The target is an acyl carrier protein from Streptomyces.

Target sequence: MWDVTFEKVLRASLRGLPDQVDLEADALLTRFGLDSLATVGLIAALEEAYAVVIPDEAVNPMNFRTPRTIWTVLSAARGEPTEAAG

Starting antibody Fv, numbered sequentially along each chain: VH: QVQLVQSGAEVKKPGASVKVSCKASGYTRLRSIVSWVRQAPGQGIEWMGWILKVFDDTNYAQKVQGRVTMTTDRSTSTAYMDLRSLRSDDTAVYYCARLEYEFSPLHGYLRVIVVWGQGTTVTVSS VL: DVVMTQSPLSLPVTLGQPASISCRSSQSLLTGNGINYLNWFQQRPGQSPRRLIYKGFIRDSGVPDRFSGSGSGTDFTLKISRVEAEDVGFYYCMQSLDKAWTFGGGTKVEIK

In silico complex, binder last:
Amino acid sequence: MWDVTFEKVLRASLRGLPDQVDLEADALLTRFGLDSLATVGLIAALEEAYAVVIPDEAVNPMNFRTPRTIWTVLSAARGEPTEAAG
Amino acid sequence: QVQLVQSGAEVKKPGASVKVSCKASGYTRLRSIVSWVRQAPGQGIEWMGWILKVFDDTNYAQKVQGRVTMTTDRSTSTAYMDLRSLRSDDTAVYYCARLEYEFSPLHGYLRVIVVWGQGTTVTVSS
Amino acid sequence: DVVMTQSPLSLPVTLGQPASISCRSSQSLLTGNGINYLNWFQQRPGQSPRRLIYKGFIRDSGVPDRFSGSGSGTDFTLKISRVEAEDVGFYYCMQSLDKAWTFGGGTKVEIK
């Protein structure tokens, strides 16, 4: 669903998720220590890794609950969905 | 470049409340963490709490839990720290700090950019 | 709360000589991702605090390279390789692993 860069950056912000355990798209990330402080750090890491700005209006608890929602926010901030190129 | 300007010195009696303001000039983000510390005369730095408005999250030091409220006003770019039921041992210089997280993938490290206010002296005496 | 203990409390130093400040935490600040959530702050006389080091060893922007951090887990050290006059002041460690951040008691660095 997401690329290797996203996986590495997200896992670096989590606690208690073993390397051998898959990160499921709908997993609730608070179970792995993604609190409000960690989320702000994750946003900064994603912005740096993808050279984008995630706007303040996209930053809320619902958008940062799961890997799927975070990937969706990041993809929108990148501004060029690959399927839209059709 | 953000600058933080705090409200002026205050003299209070025990049992009163004080509300210290911390106004940011320049660009600020809702995702910034605003932290408050204090320093009693001749003492070290004591953390009081932080507020992260974008998630409506606060965390207060145990010593002041129940007596402190931290808020922000987005329209004026001002953070507030309200300390109630003042005691003489609340006499201190109070500092606000604005913190933003930054990550560098080349180094794999999370950086925190920190800007401090000038300090506000609060004196509690009878 | 995580208790942070600094030593020494007072550190008189000679200009040009090294200085070393120790900080210990009551619990490990090292996480499973290899990060130590330990910060060092400087407070010059009459000034607000300034961050020097974060994540145990990373210098903040604009901090001279004579400042270095080392250590891991529960034991951390701030070193000044050659003390300059502007290094006079107080130095504090601070842990940011827990939601309730805590500071060490501070170390006064002064020129003898």
């Amino acid at each position: 669903m997401w690329d290797v860069t996203f996986e590495k950056v997200l896992r670096a912000s989590l606690r208690g998720l073993p390397d051998q355990v898959d990160l499921e798209a709908d997993a609730l990330l608070t179970r792995f220590g993604l609190d409000s402080l960690a989320t702000v750090g994750l946003i900064a890491a994603l912005e740096e890794a993808y050279a984008v700005v995630i706007p303040d209006e996209a930053v809320n608890p619902m958008n940062f609950r799961t890997p799927r929602t975070i990937w969706t926010v990041l993809s929108a901030a990148r501004g060029e969905p690959t399927e839209a190129a059709g | 470049q953000v600058q933080l300007v705090q409200s002026g010195a205050e003299v209070k009696k025990p049992g009163a409340s004080v509300k210290v303001s911390c106004k940011a000039s320049g660009y600020t983000r809702l995702r910034s963490i605003v932290s408050w510390v204090r320093q009693a005369p001749g003492q070290g730095i004591e953390w009081m709490g932080w507020i992260l408005k974008v998630f409506d999250d606060t965390n207060y030091a145990q010593k002041v839990q129940g007596r402190v409220t931290m808020t922000t006003d987005r329209s004026t770019s001002t953070a507030y720290m309200d300390l109630r039921s003042l005691r003489s041992d609340d006499t201190a210089v109070y500092y606000c700090a604005r913190l933003e997280y930054e990550f560098s993938p080349l180094h794999g490290y999370l950086r925190v950019i920190v800007v401090w206010g000038q300090g506000t002296t609060v004196t509690v005496s009878s | 709360d995580v208790v942070m203990t600094q030593s020494p409390l007072s550190l008189p130093v000679t200009l040009g000589q090294p200085a070393s400040i120790s900080c210990r935490s009551s619990q490990s600040l090292l996480t499973g991702n290899g990060i130590n959530y330990l910060n060092w702050f400087q407070q010059r006389p009459g000034q607000s605090p300034r961050r020097l080091i974060y994540k145990g060893f990373i210098r903040d922007s604009g901090v001279p390279d004579r400042f270095s951090g080392s250590g891991s887990g529960t034991d951390f050290t701030l070193k000044i390789s050659r003390v300059e006059a502007e290094d006079v002041g107080f130095y504090y460690c601070m842990q940011s692993l827990d939601k309730a951040w805590t500071f060490g008691g501070g170390t006064k660095v002064e020129i003898k």

Every structure here is computed, and every statement about binding is a prediction drawn from a modeled interface rather than a measurement.

The first mutant, heavy-chain L52S/F103I, is predicted to bind much more weakly than the parent, the best design so far. It yields no reliable pose. L52, in CDR-H2, rests against the target's S36, L37 and V40, while F103, in CDR-H3, only grazes target E48. Shrinking that leucine to a polar serine is the likelier cause, though the edits are not tested separately.

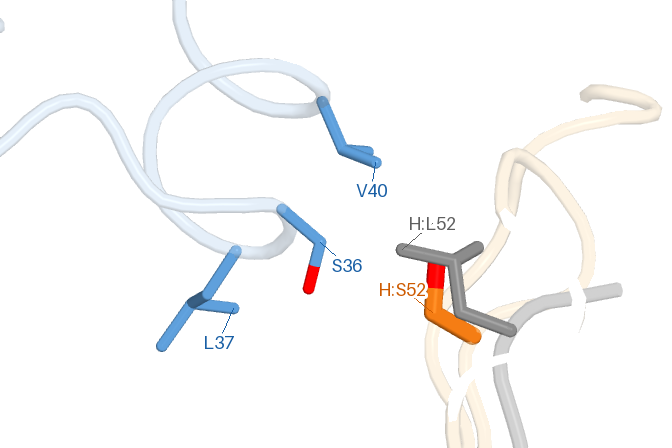
Heavy-chain L52S by target S36, L37 and V40, with the old side chain gray, the new one orange and target residues blue. In every panel, a dashed line is a polar contact in that particular model; the description keeps to bonds found in a majority of the models.

With heavy-chain F55L/F103W, computed binding goes down. Leucine reaches the same target residues as F55 (S36, T39, V59, N60 and P61), and W103 adds a hydrogen bond to target E48. The contacts don't explain the loss, and the parent stays.

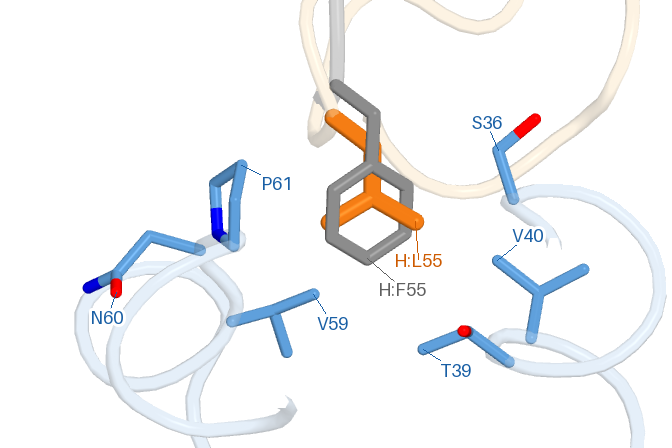
Heavy-chain F55L among target S36, T39, V59, N60 and P61.

Heavy-chain L30N/F55S is predicted to be very harmful, and the model cannot place the antibody with confidence. L30 hydrogen-bonds to target D56 through its backbone, which asparagine could also do. Serine, however, cannot cover the broad patch under F55, making it the stronger suspect.

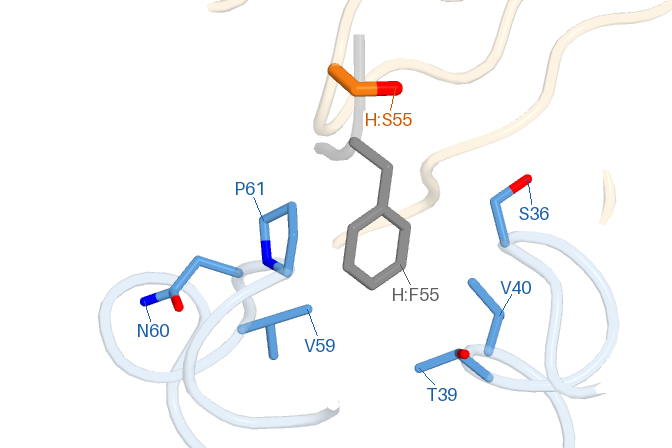
Heavy-chain F55S laid onto the parent's pose, near target S36, T39 and V59.

Heavy-chain L110M with light-chain G32F is predicted to bind more tightly. Neither old residue had a steady hold on the target. Now M110 touches target E47, while F32, in CDR-L1, lies against target R15 and G16 and forms a backbone-to-backbone hydrogen bond with R15. Light-chain T31 and Y37 also close in on R15, although light-chain K99 leaves target D35. A firmer grip on the R15 loop plausibly helps, and this mutant becomes the parent.

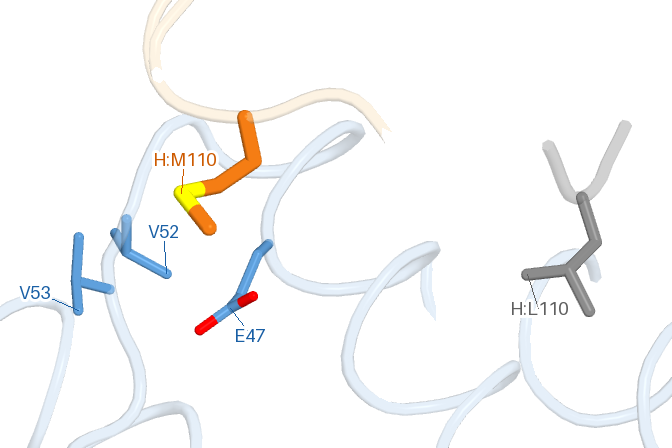
Heavy-chain L110M near target E47, V52 and V53, with the old binder laid onto the new pose.

Pairing heavy-chain R31F with light-chain T31N lowers computed binding. R31 forms salt bridges with target E47 and D56 and a hydrogen bond to the backbone of target I54. Phenylalanine trades these for nonpolar contact with target V40, I43 and V59, while heavy-chain R29 picks up D56 and I54. On the light chain, N31 only brushes target R15, and Y37 loses it. Either edit could be responsible.

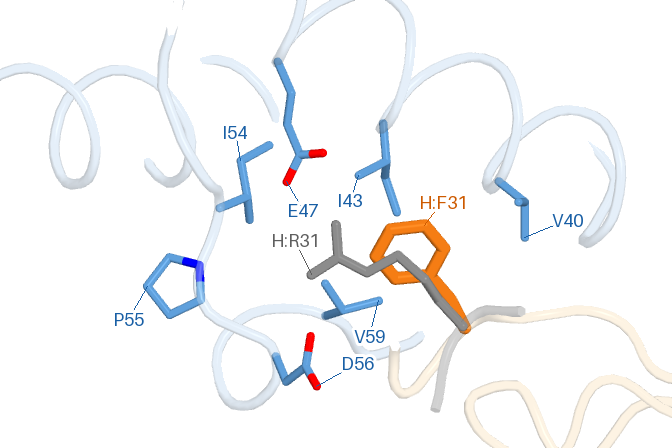
Heavy-chain R31F among target V40, I43, E47, I54, D56 and V59.

Heavy-chain R31G/Y109N with light-chain N33R is predicted to bind far more weakly, with no dependable pose. Y109 had no steady contact to lose, but glycine removes R31's salt bridges and offers nothing in return. N33R also swaps a compact hydrogen-bond partner for the backbone of target A12 for a long, positive side chain, which may sit badly near target R11 and R15.

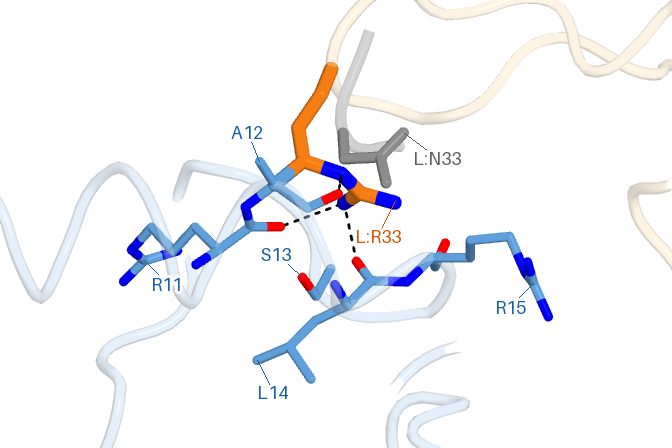
Light-chain N33R beside target R11, A12, L14 and R15.

Computed binding also falls for heavy-chain M110F with light-chain T31N/N33S. F110 reaches beyond target E47 to A51, V52 and V53, and both new light-chain residues hydrogen-bond to the target backbone. Elsewhere, though, heavy-chain L52 loses target L37, heavy-chain R74 loses a salt bridge with target D56, and light-chain Y37 leaves target R15. The local gains may come at the cost of the wider fit.

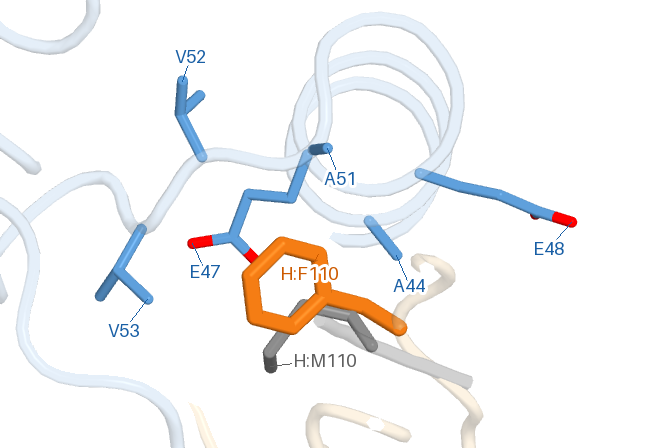
Heavy-chain M110F near target E47, A51, V52 and V53.

Heavy-chain L30Y/Y109V with light-chain Y37Q is predicted to be very harmful. Y30 keeps the backbone hydrogen bond to target D56, and position 109 stays out of steady contact. The visible damage is on the light chain, where Q37, T31 and L97 all lose their hold on target R15 and W101 leaves target L37. This suggests that the Y37 ring supports that side of the interface, though it is never changed alone.

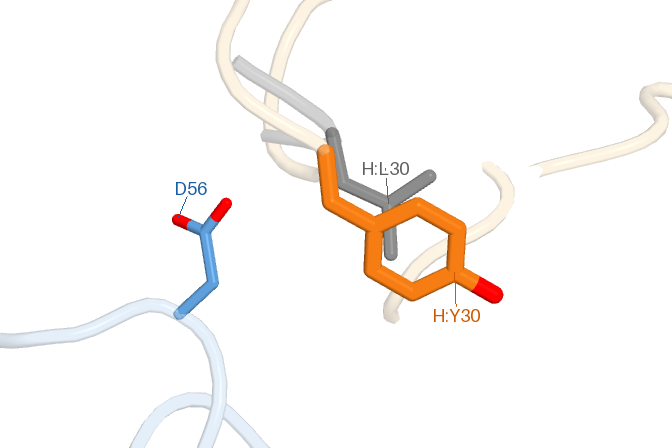
Heavy-chain L30Y next to target D56.

For heavy-chain R29S with light-chain L97F, computed binding goes up. Serine gives up R29's salt bridge with target E47, and F97, in CDR-L3, keeps the backbone hydrogen bond to target R15 but not the leucine's packing against it. Heavy-chain F55 gains target V40. These contacts offer little explanation, although heavy-chain R31 already pairs with E47, so R29 may have been redundant. Both edits carry forward.

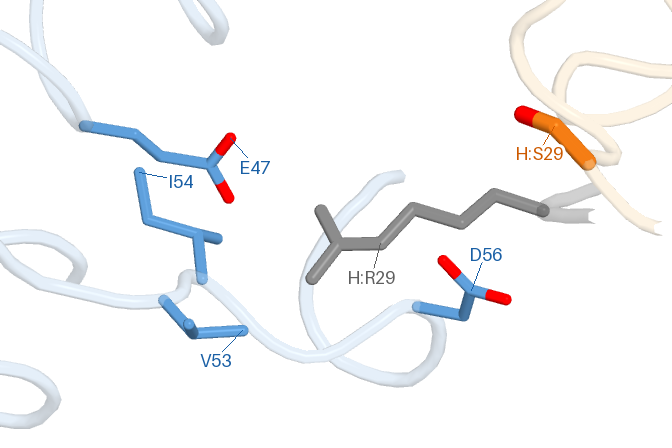
Heavy-chain R29S near target E47, I54 and D56.

Heavy-chain L52T/D57G is predicted to bind more weakly than the new parent. Threonine keeps target V40 but no longer reaches S36 or L37, and glycine cannot make D57's hydrogen bond to target S36. Heavy-chain I33 and V54 pick up contact with V40, which apparently does not make up for the looser hold on the start of this helix.

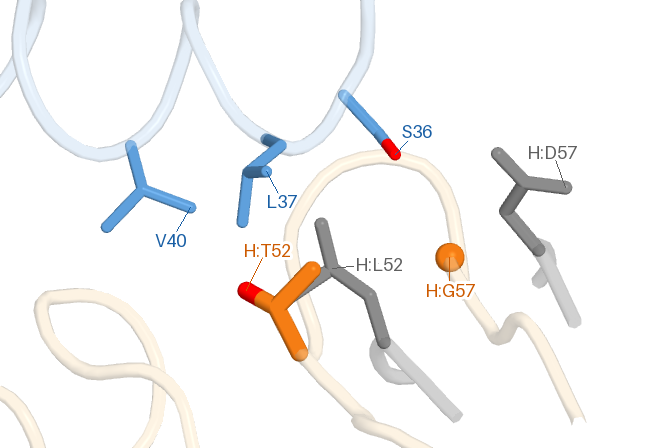
Heavy-chain L52T and D57G by target S36, L37 and V40.

Heavy-chain R31L with light-chain T31D is predicted to be harmless, leaving binding about level. Leucine drops the arginine's links to target E47, I54 and D56 and settles against target V40, I43 and A44. D31 stays against target R15, and light-chain F32 gains target L17. The new nonpolar contacts may roughly repay the lost salt bridges. With no clear gain, the parent stays.

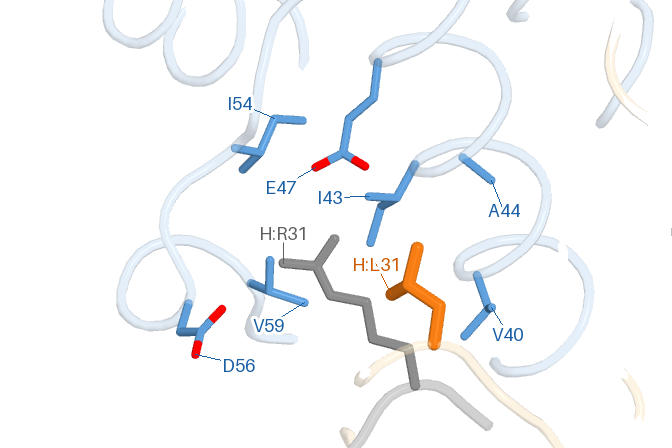
Heavy-chain R31L among target V40, I43, A44, E47 and D56.

Reverting two earlier edits, with heavy-chain M110L and light-chain F97L, leaves computed binding about the same. L110 touches target A44, as the methionine does in this parent, and adds A45. L97 keeps the backbone hydrogen bond to target R15. This hints that light-chain G32F and heavy-chain R29S mattered more in the earlier gains. The parent keeps M110 and F97.

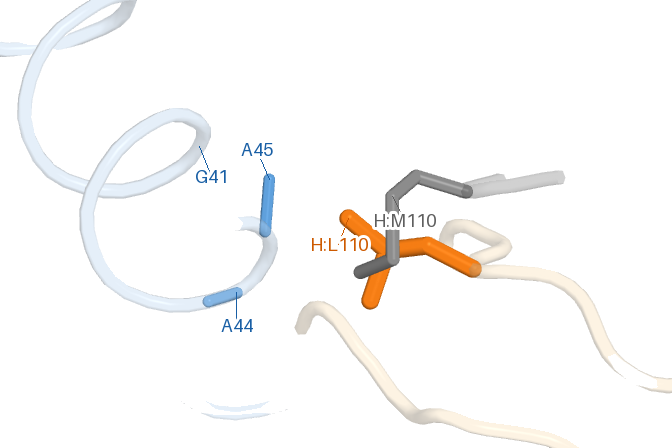
Heavy-chain M110L beside target G41, A44 and A45.

Heavy-chain V54L/F55L/Y101F is predicted to be harmful. L54 adds contact with target D56, but L55 loses target V40, N60 and P61, F101 loses target A44, and the unchanged heavy-chain L52 slips off target L37. Each substitution is conservative, yet together they appear to thin the packing over the target's central helix.

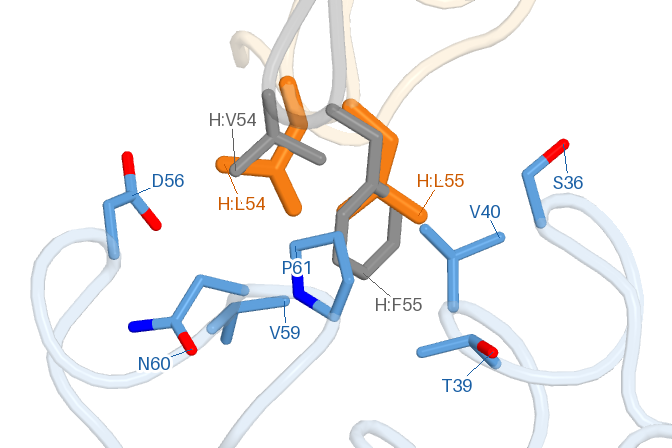
Heavy-chain F55L and V54L near target S36, T39, V40, D56 and V59.

Heavy-chain L30R/R31L with light-chain T31D is predicted to bind more tightly and becomes the parent. L30 barely reached target D56, whereas R30 forms salt bridges with target E47 and D56 and hydrogen-bonds to the backbone of target I54, just as R31 did. L31 covers target V40, I43 and A44, and D31 stays by target R15. The last two edits were neutral together earlier, so L30R makes the difference in this setting. Moving the arginine along by one position seems to let CDR-H1 serve the acidic and nonpolar patches at once.

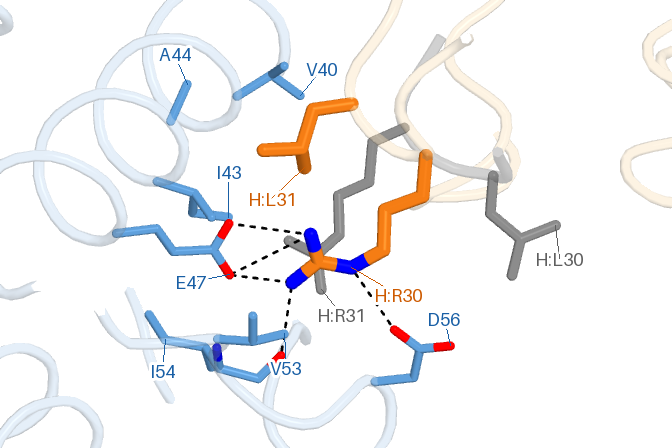
Heavy-chain R31L and L30R by target V40, I43, A44, E47, I54 and D56.

Computed binding drops sharply with heavy-chain L52K and light-chain S96R, and no trustworthy pose emerges. Lysine puts a charge where leucine met target S36, L37 and V40, and burying it there is probably costly. S96 lay at the edge of target R15, so an arginine could add repulsion.

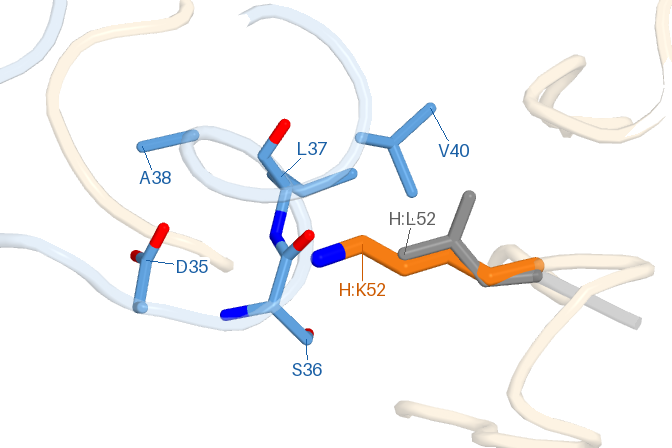
Heavy-chain L52K laid onto the parent's pose, near target S36, L37 and V40.

Heavy-chain F55L/F103Y is predicted to be harmless but no real gain, so the parent stays. L55 keeps the phenylalanine's contacts with target S36, T39, V40, V59 and N60, and Y103 rests against target E48 as F103 did. Leucine can therefore serve at position 55 here, and the earlier losses involving F55L may reflect its companion edits or a different parent.

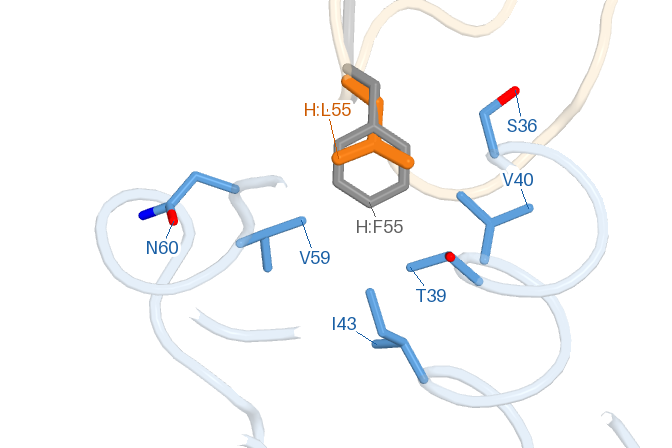
Heavy-chain F55L among target S36, T39, V40, V59 and N60.

Heavy-chain F55I with light-chain N33S is predicted to bind more weakly. Isoleucine, which branches closer to the backbone than leucine, keeps target S36, T39 and V40 but falls short of V59 and N60. S33 loses the asparagine's hydrogen bonds to the backbone of target R11 and L14. Heavy-chain V54 also leaves target V59, and light-chain F32 leaves target L17, so both edges of the interface seem to loosen.

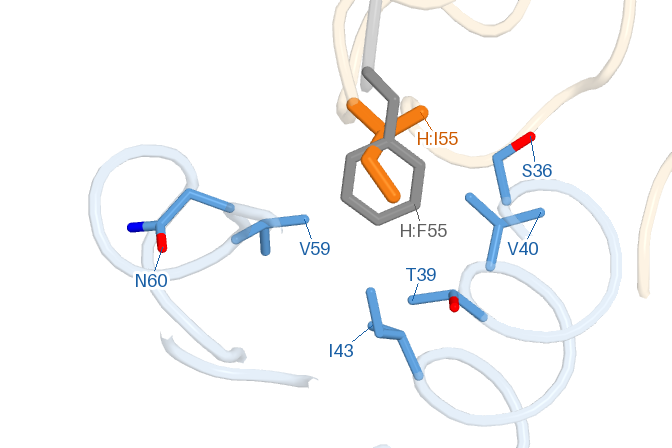
Heavy-chain F55I near target S36, T39, V40, V59 and N60.

The best design overall carries heavy-chain R29S/L30R/R31L/L110M and light-chain T31D/G32F/L97F. It has a confidently modeled interface and is predicted to bind much more tightly than the starting antibody.

Final design: VH: QVQLVQSGAEVKKPGASVKVSCKASGYTSRLSIVSWVRQAPGQGIEWMGWILKVFDDTNYAQKVQGRVTMTTDRSTSTAYMDLRSLRSDDTAVYYCARLEYEFSPLHGYMRVIVVWGQGTTVTVSS VL: DVVMTQSPLSLPVTLGQPASISCRSSQSLLDFNGINYLNWFQQRPGQSPRRLIYKGFIRDSGVPDRFSGSGSGTDFTLKISRVEAEDVGFYYCMQSFDKAWTFGGGTKVEIK

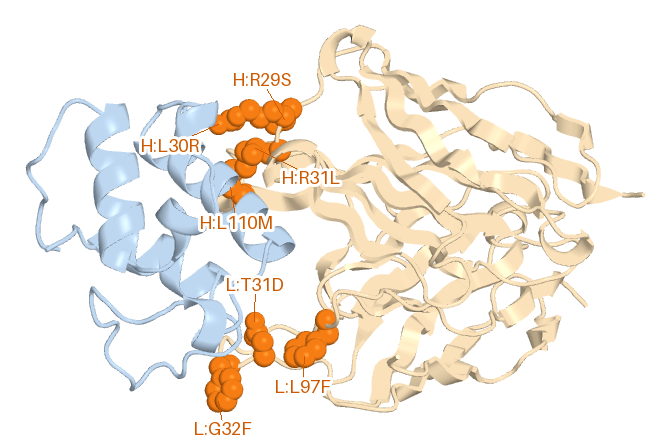
The final complex, with the target pale blue, the binder pale orange and side chains that differ from the start as orange spheres.

Against this target, the predictions favor nonpolar cover for the helix running from S36 to A45. Heavy-chain L31, I33, W50, L52, Y101 and M110 supply it along with light-chain W101, while heavy-chain D57 hydrogen-bonds to target S36. Heavy-chain position 55 does best with phenylalanine or, in the right setting, leucine, reaching across to target V59 and N60. The target's acidic E47 and D56 suit an arginine, best placed at heavy-chain position 30 with a leucine at 31.

Around target R15, the predictions favor aromatic rings at light-chain positions 32 and 37, an asparagine at 33 to hydrogen-bond to the target backbone, and a backbone hydrogen bond from position 97. Although these edits all came with others, the ones to avoid are small, polar or charged residues at heavy-chain 52, serine or isoleucine at heavy-chain 55, and new arginines near the target's R11 and R15.